# Exploring an antibody's interface with a DUF3307 protein

The starting design is an antibody Fv that sits across a helix-loop-helix patch of a DUF3307 domain-containing protein.

Target sequence: MFAEIAFLLYVGHLLADYPFQTDHQAAHKAKCGRQGWTANVTHAATHLLTCGAMLTLGTVLLGWHLPLLPTAGALLWIGVTHGFIDRRWPIAAWMRIARQQGWAAHGGAAHVDQTAHVLALTLAALFLAA

Starting design: VH: QVQLQESGPGLVEPSGTLSLTCAVSGGSSIGGNDWTWVRQTPGTGLEWIGEILYNGETDYNPSLKSRVTISVDKSKNQFSLKLSSVIAADTAAYYCAREDGYYDPFDYWGQGTLVTVSS VL: DIQMTQSPSSLSASVGDRVSITCRASQNIYSYVNWYQQKPGKAPKLLINAASTLQSGVPSRVSGSGSGTDFTLTISSLQSEDFATYYCQQIYDYPITFGQGTKVEIK

Here is the predicted structure of the unmutated complex.
């Protein structure tokens, strides 16, 4: 059950990050101020919707019985962690602590960023499968 | 160690086009950052002109939007400003700057270049 | 547009004085304020971001405070290198706007 939940959440993540992210959202989601936070929250809400749709599909087609309140909590976790990670400063702070600043300047930030997102999804899947 | 340097004509005729280039050096990649133009006059102080974001999206001051274009030349690690149909009020010191990718302050600035609009 | 009003427009002070510069926004901008120092013939230099976060290399005698609409830059013991013009900047909403500046002069 864990692996099925994790895979469908990962598909929800890919849908929100790639087909359903606008250029405006991608450019502004880490910026400060009203338009930055609007882009950030809108993008994070897309993750809630796509991951929720994938969990619903699993419930209907795979016969899962996910409790309503814990599932809502996991989706909130996914949305909040996604918006937080997309602020970019948390990933940059980690890469500074880990002495990866050279790699961060040459494309490494994107890899660490995606790892953080997948970790957040994995934690949600573990929570739901327990 | 990031360094920005503006260049371009210091004199522009009325109704002409102000064209400036900002060269970026010292290890910062133009395509990985957000960039801005600001101008300054003794009468109006600092005025934000606009920005170009890492993915090519632009935001312009509405007061200038009809006349301004900001663009990037990644091969030269430069970004540029064009302001069309200039008037005397466009006489100013023009600065380019980098936006900090984490919190949006303008952390590195060029030295500025004075552009005069006069016949 | 969000207007940023600085006061005073200028002040005269001696080395060792405590000076405070205020900036008022025309609407709530939370803590989305930066402060810059500019010396004659030079570009602005970032001192403070997010109302209170001191930039690397800026001496600890410089501090920022405030939230909402009222913000303050304080220099606790003025030094000779602190005589300059200071600007606040809001980054809450487009267009990005600056205060008109406060000139700090030697008495």
């Amino acid at each position: 059950m864990f692996a099925e939940i994790a895979f469908l959440l990962y598909v929800g993540h890919l849908l929100a990050d790639y087909p359903f992210q606008t250029d405006h959202q991608a450019a502004h989601k880490a910026k400060c101020g009203r338009q930055g936070w609007t882009a950030n929250v809108t993008h994070a809400a897309t993750h809630l919707l796509t991951c929720g749709a994938m969990l619903t599909l699993g419930t209907v087609l795979l016969g899962w019985h996910l409790p309503l309140l814990p599932t809502a909590g996991a989706l909130l976790w996914i949305g909040v962690t996604h918006g937080f990670i997309d602020r970019r400063w948390p990933i940059a702070a980690w890469m500074r602590i880990a002495r990866q600043q050279g790699w961060a300047a040459h494309g490494g930030a994107a890899h660490v960023d995606q790892t953080a997102h997948v970790l957040a999804l994995t934690l949600a899947a573990l929570f739901l499968a327990a | 160690q990031v360094q920005l340097q503006e260049s371009g004509p210091g004199l522009v005729e009325p109704s002409g086009t102000l064209s400036l280039t900002c060269a970026v050096s010292g290890g910062s990649s133009i395509g990985g950052n957000d960039w801005t133009w600001v101008r300054q006059t003794p009468g109006t102080g600092l005025e934000w002109i606009g920005e170009i974001l890492y993915n090519g999206e632009t935001d312009y001051n509405p007061s200038l939007k009809s006349r301004v274009t900001i663009s990037v030349d990644k091969s030269k690690n430069q970004f540029s400003l064009k302001l069309s149909s200039v008037i005397a009020a466009d006489t100013a010191a023009y600065y380019c700057a980098r936006e900090d990718g984490y919190y949006d302050p303008f952390d590195y600035w060029g030295q500025g270049t004075l552009v005069t609009v006069s016949s | 547009d969000i207007q940023m009003t600085q006061s005073p427009s200028s002040l005269s002070a001696s080395v060792g004085d405590r000076v405070s510069i205020t900036c008022r926004a025309s609407q709530n901008i939370y803590s989305y304020v930066n402060w810059y120092q500019q010396k004659p013939g030079k570009a602005p230099k970032l001192l403070i971001n997010a109302a209170s976060t001191l930039q690397s290399g800026v001496p600890s005698r410089v501090s920022g405070s405030g939230s909402g609409t009222d913000f303050t830059l304080t220099i606790s013991s003025l030094q000779s290198e602190d005589f300059a013009t200071y600007y606040c900047q809001q980054i809450y909403d487009y267009p990005i706007t600056f205060g008109q500046g406060t000139k700090v002069e030697i008495k």

All structures and binding effects described here are computed predictions, not laboratory measurements. H: and L: mark the antibody's heavy and light chains, and residues without a prefix belong to the target. Numbering is sequential along each chain.

At the centre, Lys31 forms salt bridges with H:Asp34, H:Glu51, H:Glu99 and H:Asp104. CDR-H2 lies against Ala27 and His28, the light chain covers Cys32 through Gln35, and H:Tyr102 reaches Trp89. Each mutant is built from and compared with the best design so far, the incumbent.

## H:Gly101→Leu and L:Tyr32→Phe

What comes of adding a side chain and removing a hydroxyl? The pair is predicted to be advantageous and becomes the incumbent. H:Gly101 has no steady contact, whereas leucine rests against Arg88 and Trp89, and the H:Gly32 backbone gains a hydrogen bond to Arg88. L:Phe32 stays on Cys32 and Gly33 but gives up tyrosine's hydrogen bond to Trp37. The added burial plausibly helps, though neither substitution is tested alone.

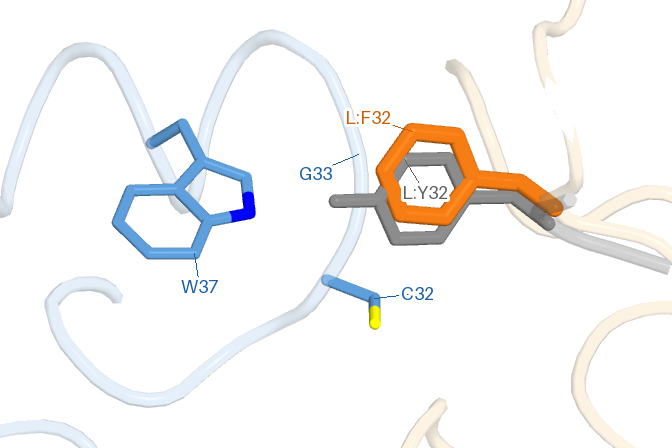
L:Tyr32→Phe beside Cys32, Gly33 and Trp37, with the old side chain gray, the new one orange and target residues blue. These views use one predicted model apiece and draw its polar contacts as dashes; the discussion ignores those that don't recur across predictions.

## H:Gly32→Val and H:Asn55→Val

How do two valines fare? They are predicted to be advantageous, and both carry forward. H:Val32 keeps the backbone hydrogen bond to Arg88. H:Val55 still touches Ala27 but cannot make asparagine's bond to the Asp23 backbone. Nearby, H:Tyr54 loses its Ala26 hydrogen bond and Ala27 contact, and H:Glu57 stops packing against Asp23. These losses leave the improvement unexplained.

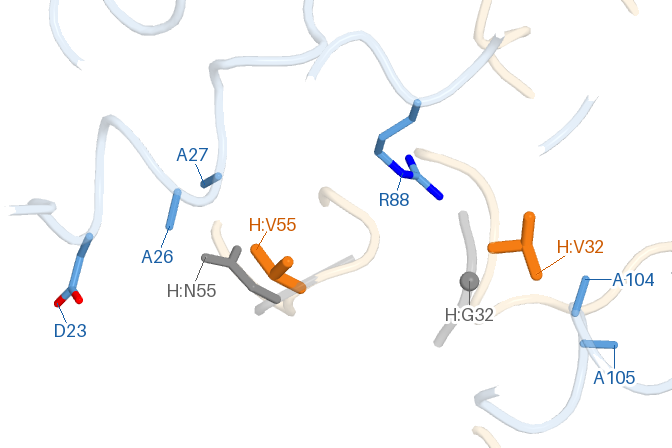
H:Asn55→Val and H:Gly32→Val with target residues including Asp23, Ala27 and Arg88.

## H:Ser29→Arg and L:Tyr92→Asp

Do two new charges make a difference? The prediction is neutral, so the incumbent stays. H:Arg29 touches Ala105 as serine does. L:Asp92 keeps the backbone pairing with Arg34 and adds a salt bridge and hydrogen bond to it, while the L:Asn28 backbone also bonds to Arg34. Losing tyrosine's packing against Gly33 and Arg34 may offset those gains.

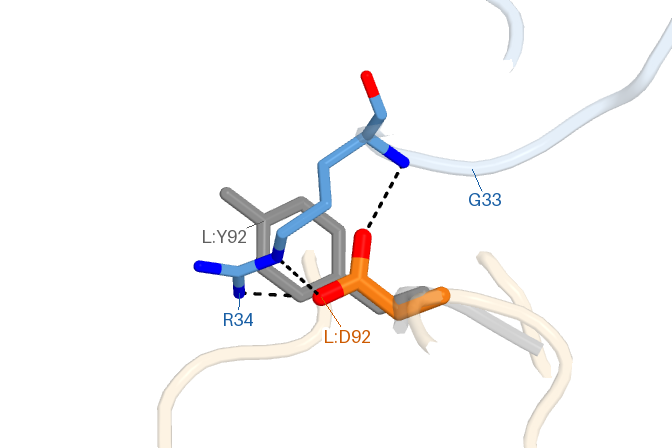
L:Tyr92→Asp beside Gly33 and Arg34.

## H:Glu51→Tyr and H:Tyr54→Asp

What if an acid and a ring trade places in CDR-H2? This is predicted to be severely damaging. In the incumbent, H:Glu51 pairs with Lys31 and H:Tyr54 leans on Arg88. The mutant cannot be placed reliably, so its contacts are unknown, but a bulky neutral ring seems a poor replacement for lysine's acidic partner.

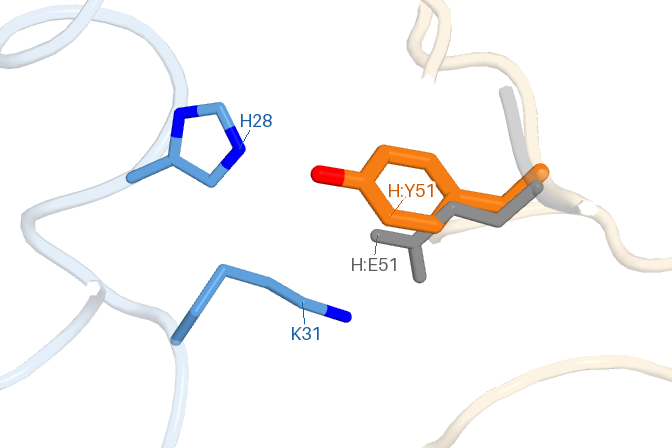
H:Glu51→Tyr near His28 and Lys31, overlaid on the incumbent's pose.

## H:Ser29→Met and H:Asp34→Pro

How does CDR-H1 respond to methionine and proline? The mutant is predicted to be highly damaging and yields no trustworthy binding geometry. H:Ser29 normally touches Ala105, and H:Asp34 pairs with Lys31. Proline removes that charge and could distort the backbone, making it the likelier cause.

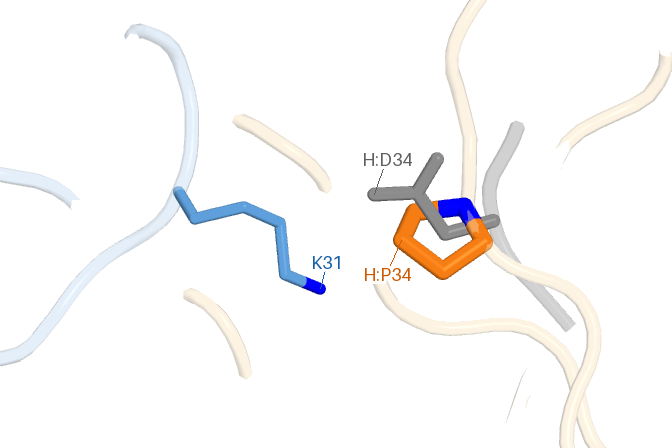
H:Asp34→Pro near Lys31, overlaid on the incumbent's pose.

## H:Tyr102→Trp and H:Tyr103→Trp

What do larger rings do in CDR-H3? They are predicted to be tolerated, with no gain to displace the incumbent. Like the tyrosines, H:Trp102 meets Trp89 and H:Trp103 meets Cys32. The extra surface finds no new partner.

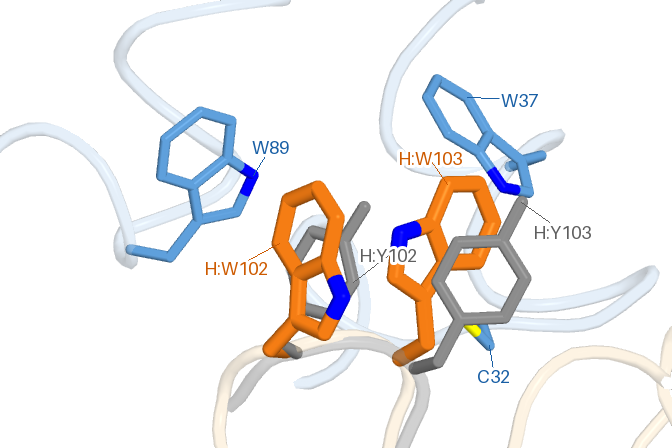
H:Tyr102→Trp and H:Tyr103→Trp with Cys32, Trp37 and Trp89.

## H:Glu57→Ser and H:Tyr103→Leu

What about two smaller side chains? The substitutions are predicted to be advantageous, giving a new incumbent. H:Leu103 preserves the Cys32 contact, while H:Ser57 only grazes Ala27, where glutamate packs. Removing an acid that lies near Asp23 in the starting design might ease repulsion, but the contacts offer no firm explanation.

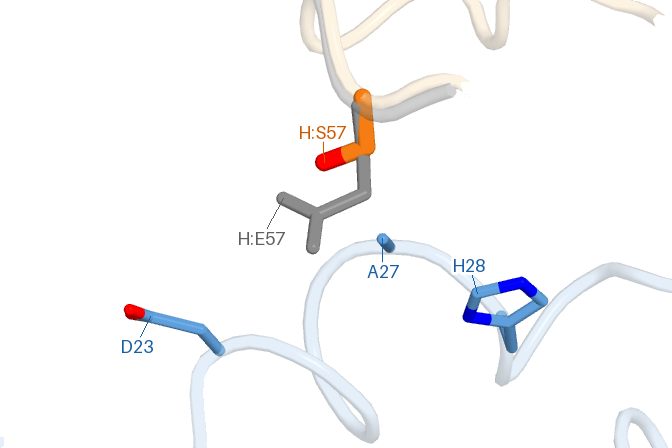
H:Glu57→Ser near Asp23, Ala27 and His28.

## H:Asp34→Thr and L:Tyr94→Asn

How do small, neutral polar residues serve here? They are predicted to be strongly damaging. H:Thr34 merely brushes Lys31, with no salt bridge. L:Asn94 loses tyrosine's hold on His28 and Gln35, and L:Ile91 comes away from Cys32. Lost charge pairing and lost packing could both contribute.

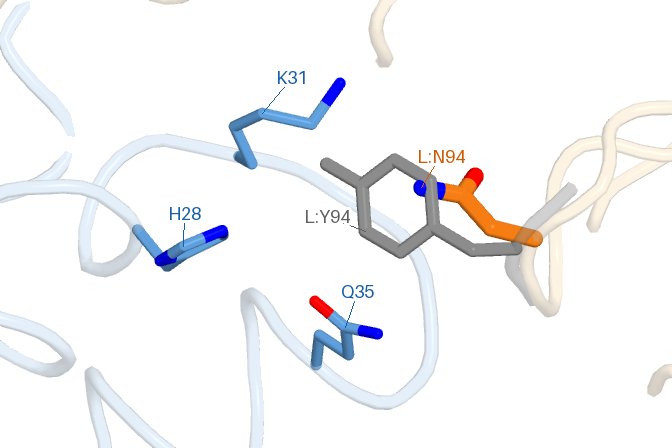
L:Tyr94→Asn with His28, Lys31 and Gln35.

## H:Leu101→Asp and L:Phe32→Tyr

What happens when both positions become more polar? The change is predicted to be damaging. H:Asp101 keeps leucine's Trp89 contact but loses Arg88, forming no salt bridge despite the opposite charge. H:Leu103 also leaves Cys32. L:Tyr32 hydrogen-bonds to Trp37, which phenylalanine packs against in the incumbent. Nonpolar contact may suit these surfaces better.

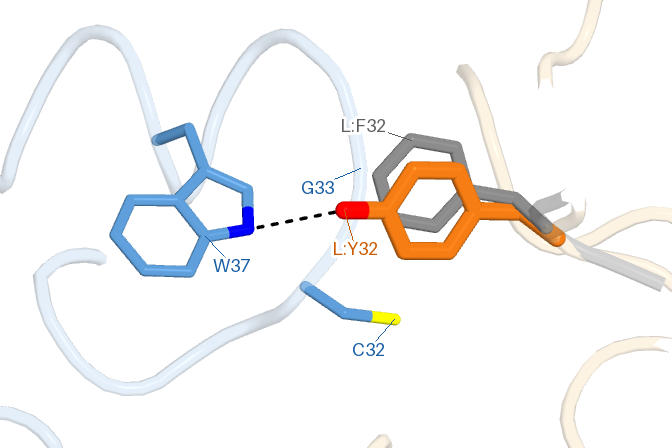
L:Phe32→Tyr beside Cys32, Gly33 and Trp37.

## H:Tyr102→Ser and L:Tyr92→Arg

Can serine and arginine stand in for two tyrosines? The exchange is predicted to be very damaging. H:Ser102 no longer holds Trp89, and neighbouring H:Leu101 loses both Arg88 and Trp89. L:Arg92 retains backbone pairing and packing with Arg34, but drops Gly33 and brings positive charges together. Either disruption could account for the decline.

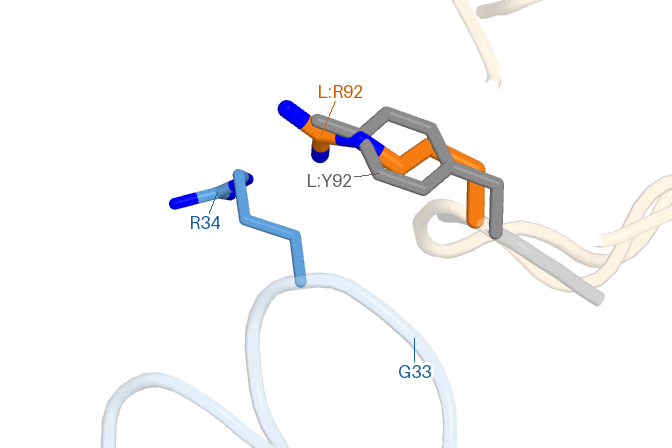
L:Tyr92→Arg beside Gly33 and Arg34.

## H:Val32→Ile and L:Tyr92→Trp

Does extra bulk matter at these sites? It is predicted to be tolerated without benefit, and the incumbent remains. H:Ile32 keeps the Arg88 backbone bond and reaches Ala104 and Ala105, while L:Trp92 reproduces tyrosine's contacts. L:Phe32, however, slips off Gly33 and Trp37, perhaps cancelling the added packing.

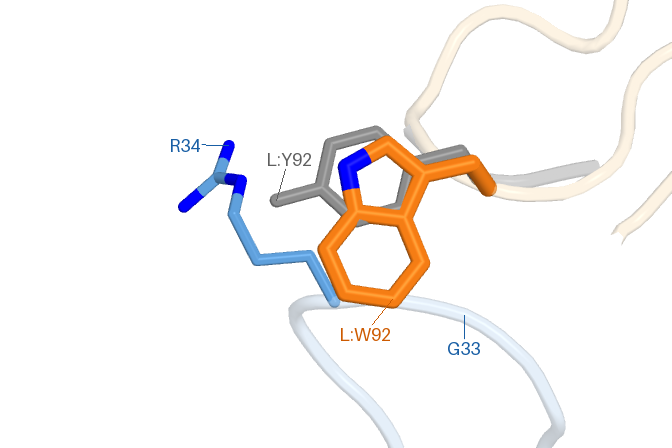
L:Tyr92→Trp beside Gly33 and Arg34.

## H:Ser29→Phe and L:Tyr94→Leu

What is the effect of two more hydrophobic side chains? Together they are predicted to be damaging. H:Phe29 simply preserves the Ala105 contact, while L:Leu94 keeps Gln35 but loses His28. This suggests that tyrosine's ring spans a surface that leucine cannot.

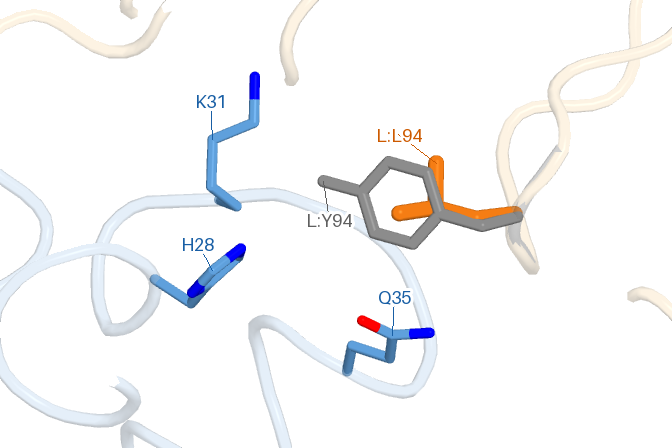
L:Tyr94→Leu with His28, Lys31 and Gln35.

## H:Tyr102→Leu and H:Asp104→Tyr

What if CDR-H3 carries its ring further along? The mutant is predicted to be damaging. H:Leu102 still meets Trp89. H:Tyr104 stays against Lys31 and Cys32, adding packing and a hydrogen bond to Ala30's backbone. Gone are aspartate's Lys31 salt bridge, its bond to the Cys32 backbone, and H:Leu103's contact with Cys32, which probably outweigh the additions.

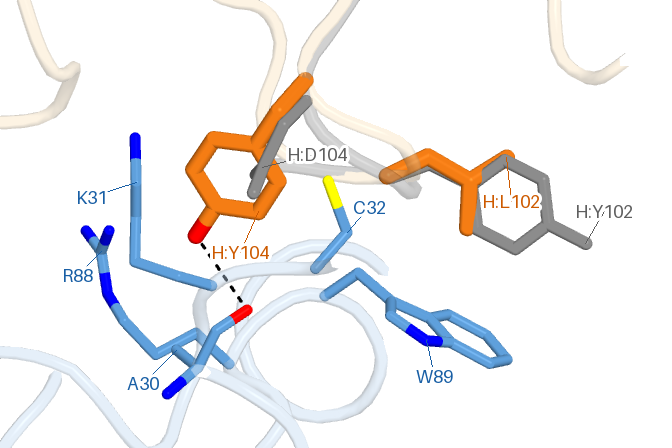
H:Asp104→Tyr and H:Tyr102→Leu with Ala30, Lys31, Cys32, Arg88 and Trp89.

## H:Leu101→Tyr and L:Asp93→Glu

How do longer side chains fit? The pair is predicted to be damaging. H:Tyr101 keeps Trp89 but trades Arg88 for Ala92, while L:Glu93 preserves the packing and salt bridge with Arg34. Elsewhere, H:Val32 gains packing with Ala105, and H:Asp59 with His28. Losing Arg88 may matter, though the contacts do not settle it.

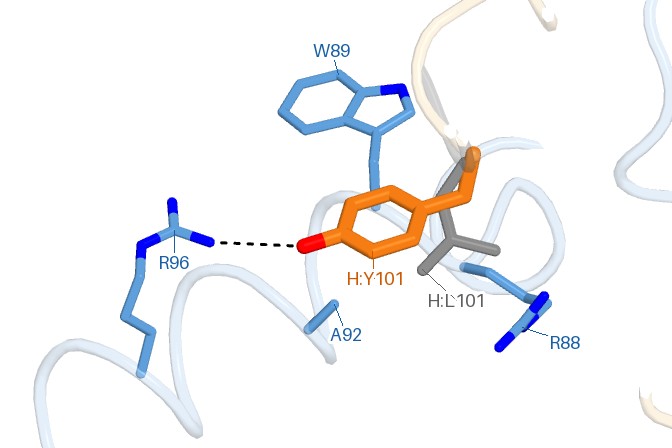
H:Leu101→Tyr among Arg88, Trp89, Ala92 and Arg96.

## H:Leu101→Gly and L:Phe32→Tyr

What follows from restoring these two starting residues? The reversal is predicted to be damaging. Glycine only skims Arg87 and Trp89, where leucine lies against Arg88 and Trp89. L:Tyr32 again replaces packing against Trp37 with a hydrogen bond. The result agrees with the first mutant, still without separating the two substitutions.

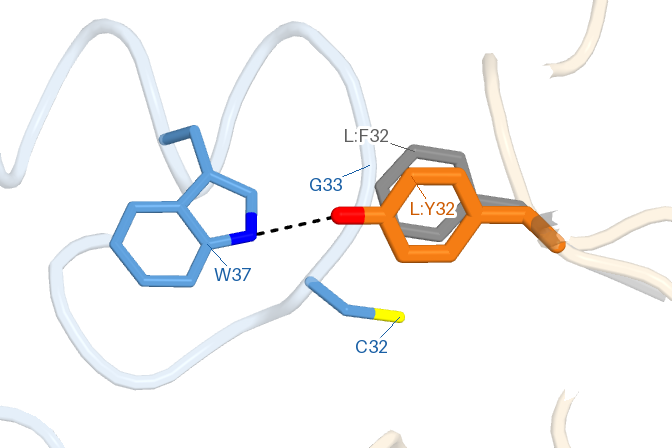
L:Phe32→Tyr with Cys32, Gly33 and Trp37.

## What this target wants

The best design carries H:Gly32→Val, H:Asn55→Val, H:Glu57→Ser, H:Gly101→Leu, H:Tyr103→Leu and L:Tyr32→Phe. It is predicted to be far better than the start, with a confidently modelled interface.

Final design: VH: QVQLQESGPGLVEPSGTLSLTCAVSGGSSIGVNDWTWVRQTPGTGLEWIGEILYVGSTDYNPSLKSRVTISVDKSKNQFSLKLSSVIAADTAAYYCAREDLYLDPFDYWGQGTLVTVSS VL: DIQMTQSPSSLSASVGDRVSITCRASQNIYSFVNWYQQKPGKAPKLLINAASTLQSGVPSRVSGSGSGTDFTLTISSLQSEDFATYYCQQIYDYPITFGQGTKVEIK

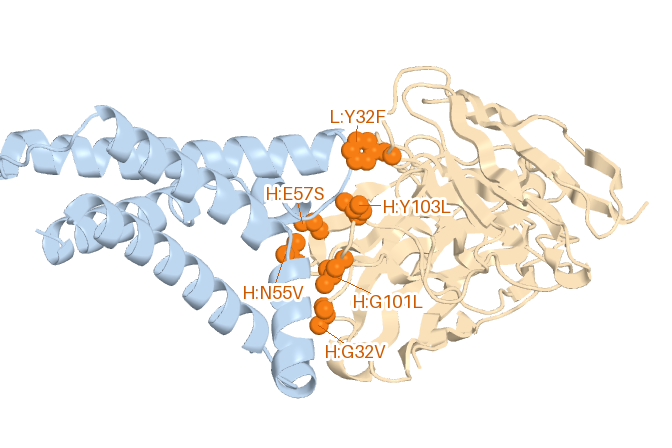
The final complex, with the target pale blue, the antibody pale orange and the substituted side chains as orange spheres.

Because substitutions come in pairs, preferences at single positions are inferences. The predictions most clearly favor acids around Lys31, supplied by H:Asp34, H:Glu51, H:Asp104 and the unvaried H:Glu99. At Arg34, they favor keeping the backbone pairing of L:92, with an aromatic or acidic side chain there and L:Asp93 alongside.

Around those charges, the predictions favor packing: H:Leu101 across Arg88 and Trp89, an aromatic H:102 on Trp89, H:Leu103 and L:Phe32 on Cys32, and L:Tyr94 across His28 and Gln35. Near Ala27, they lean toward small, uncharged residues at H:55 and H:57.

They argue against removing an acid from Lys31, placing a positive charge beside Arg34, or giving up the packing on His28, Arg88 and Trp89. Extra bulk alone brings no predicted benefit.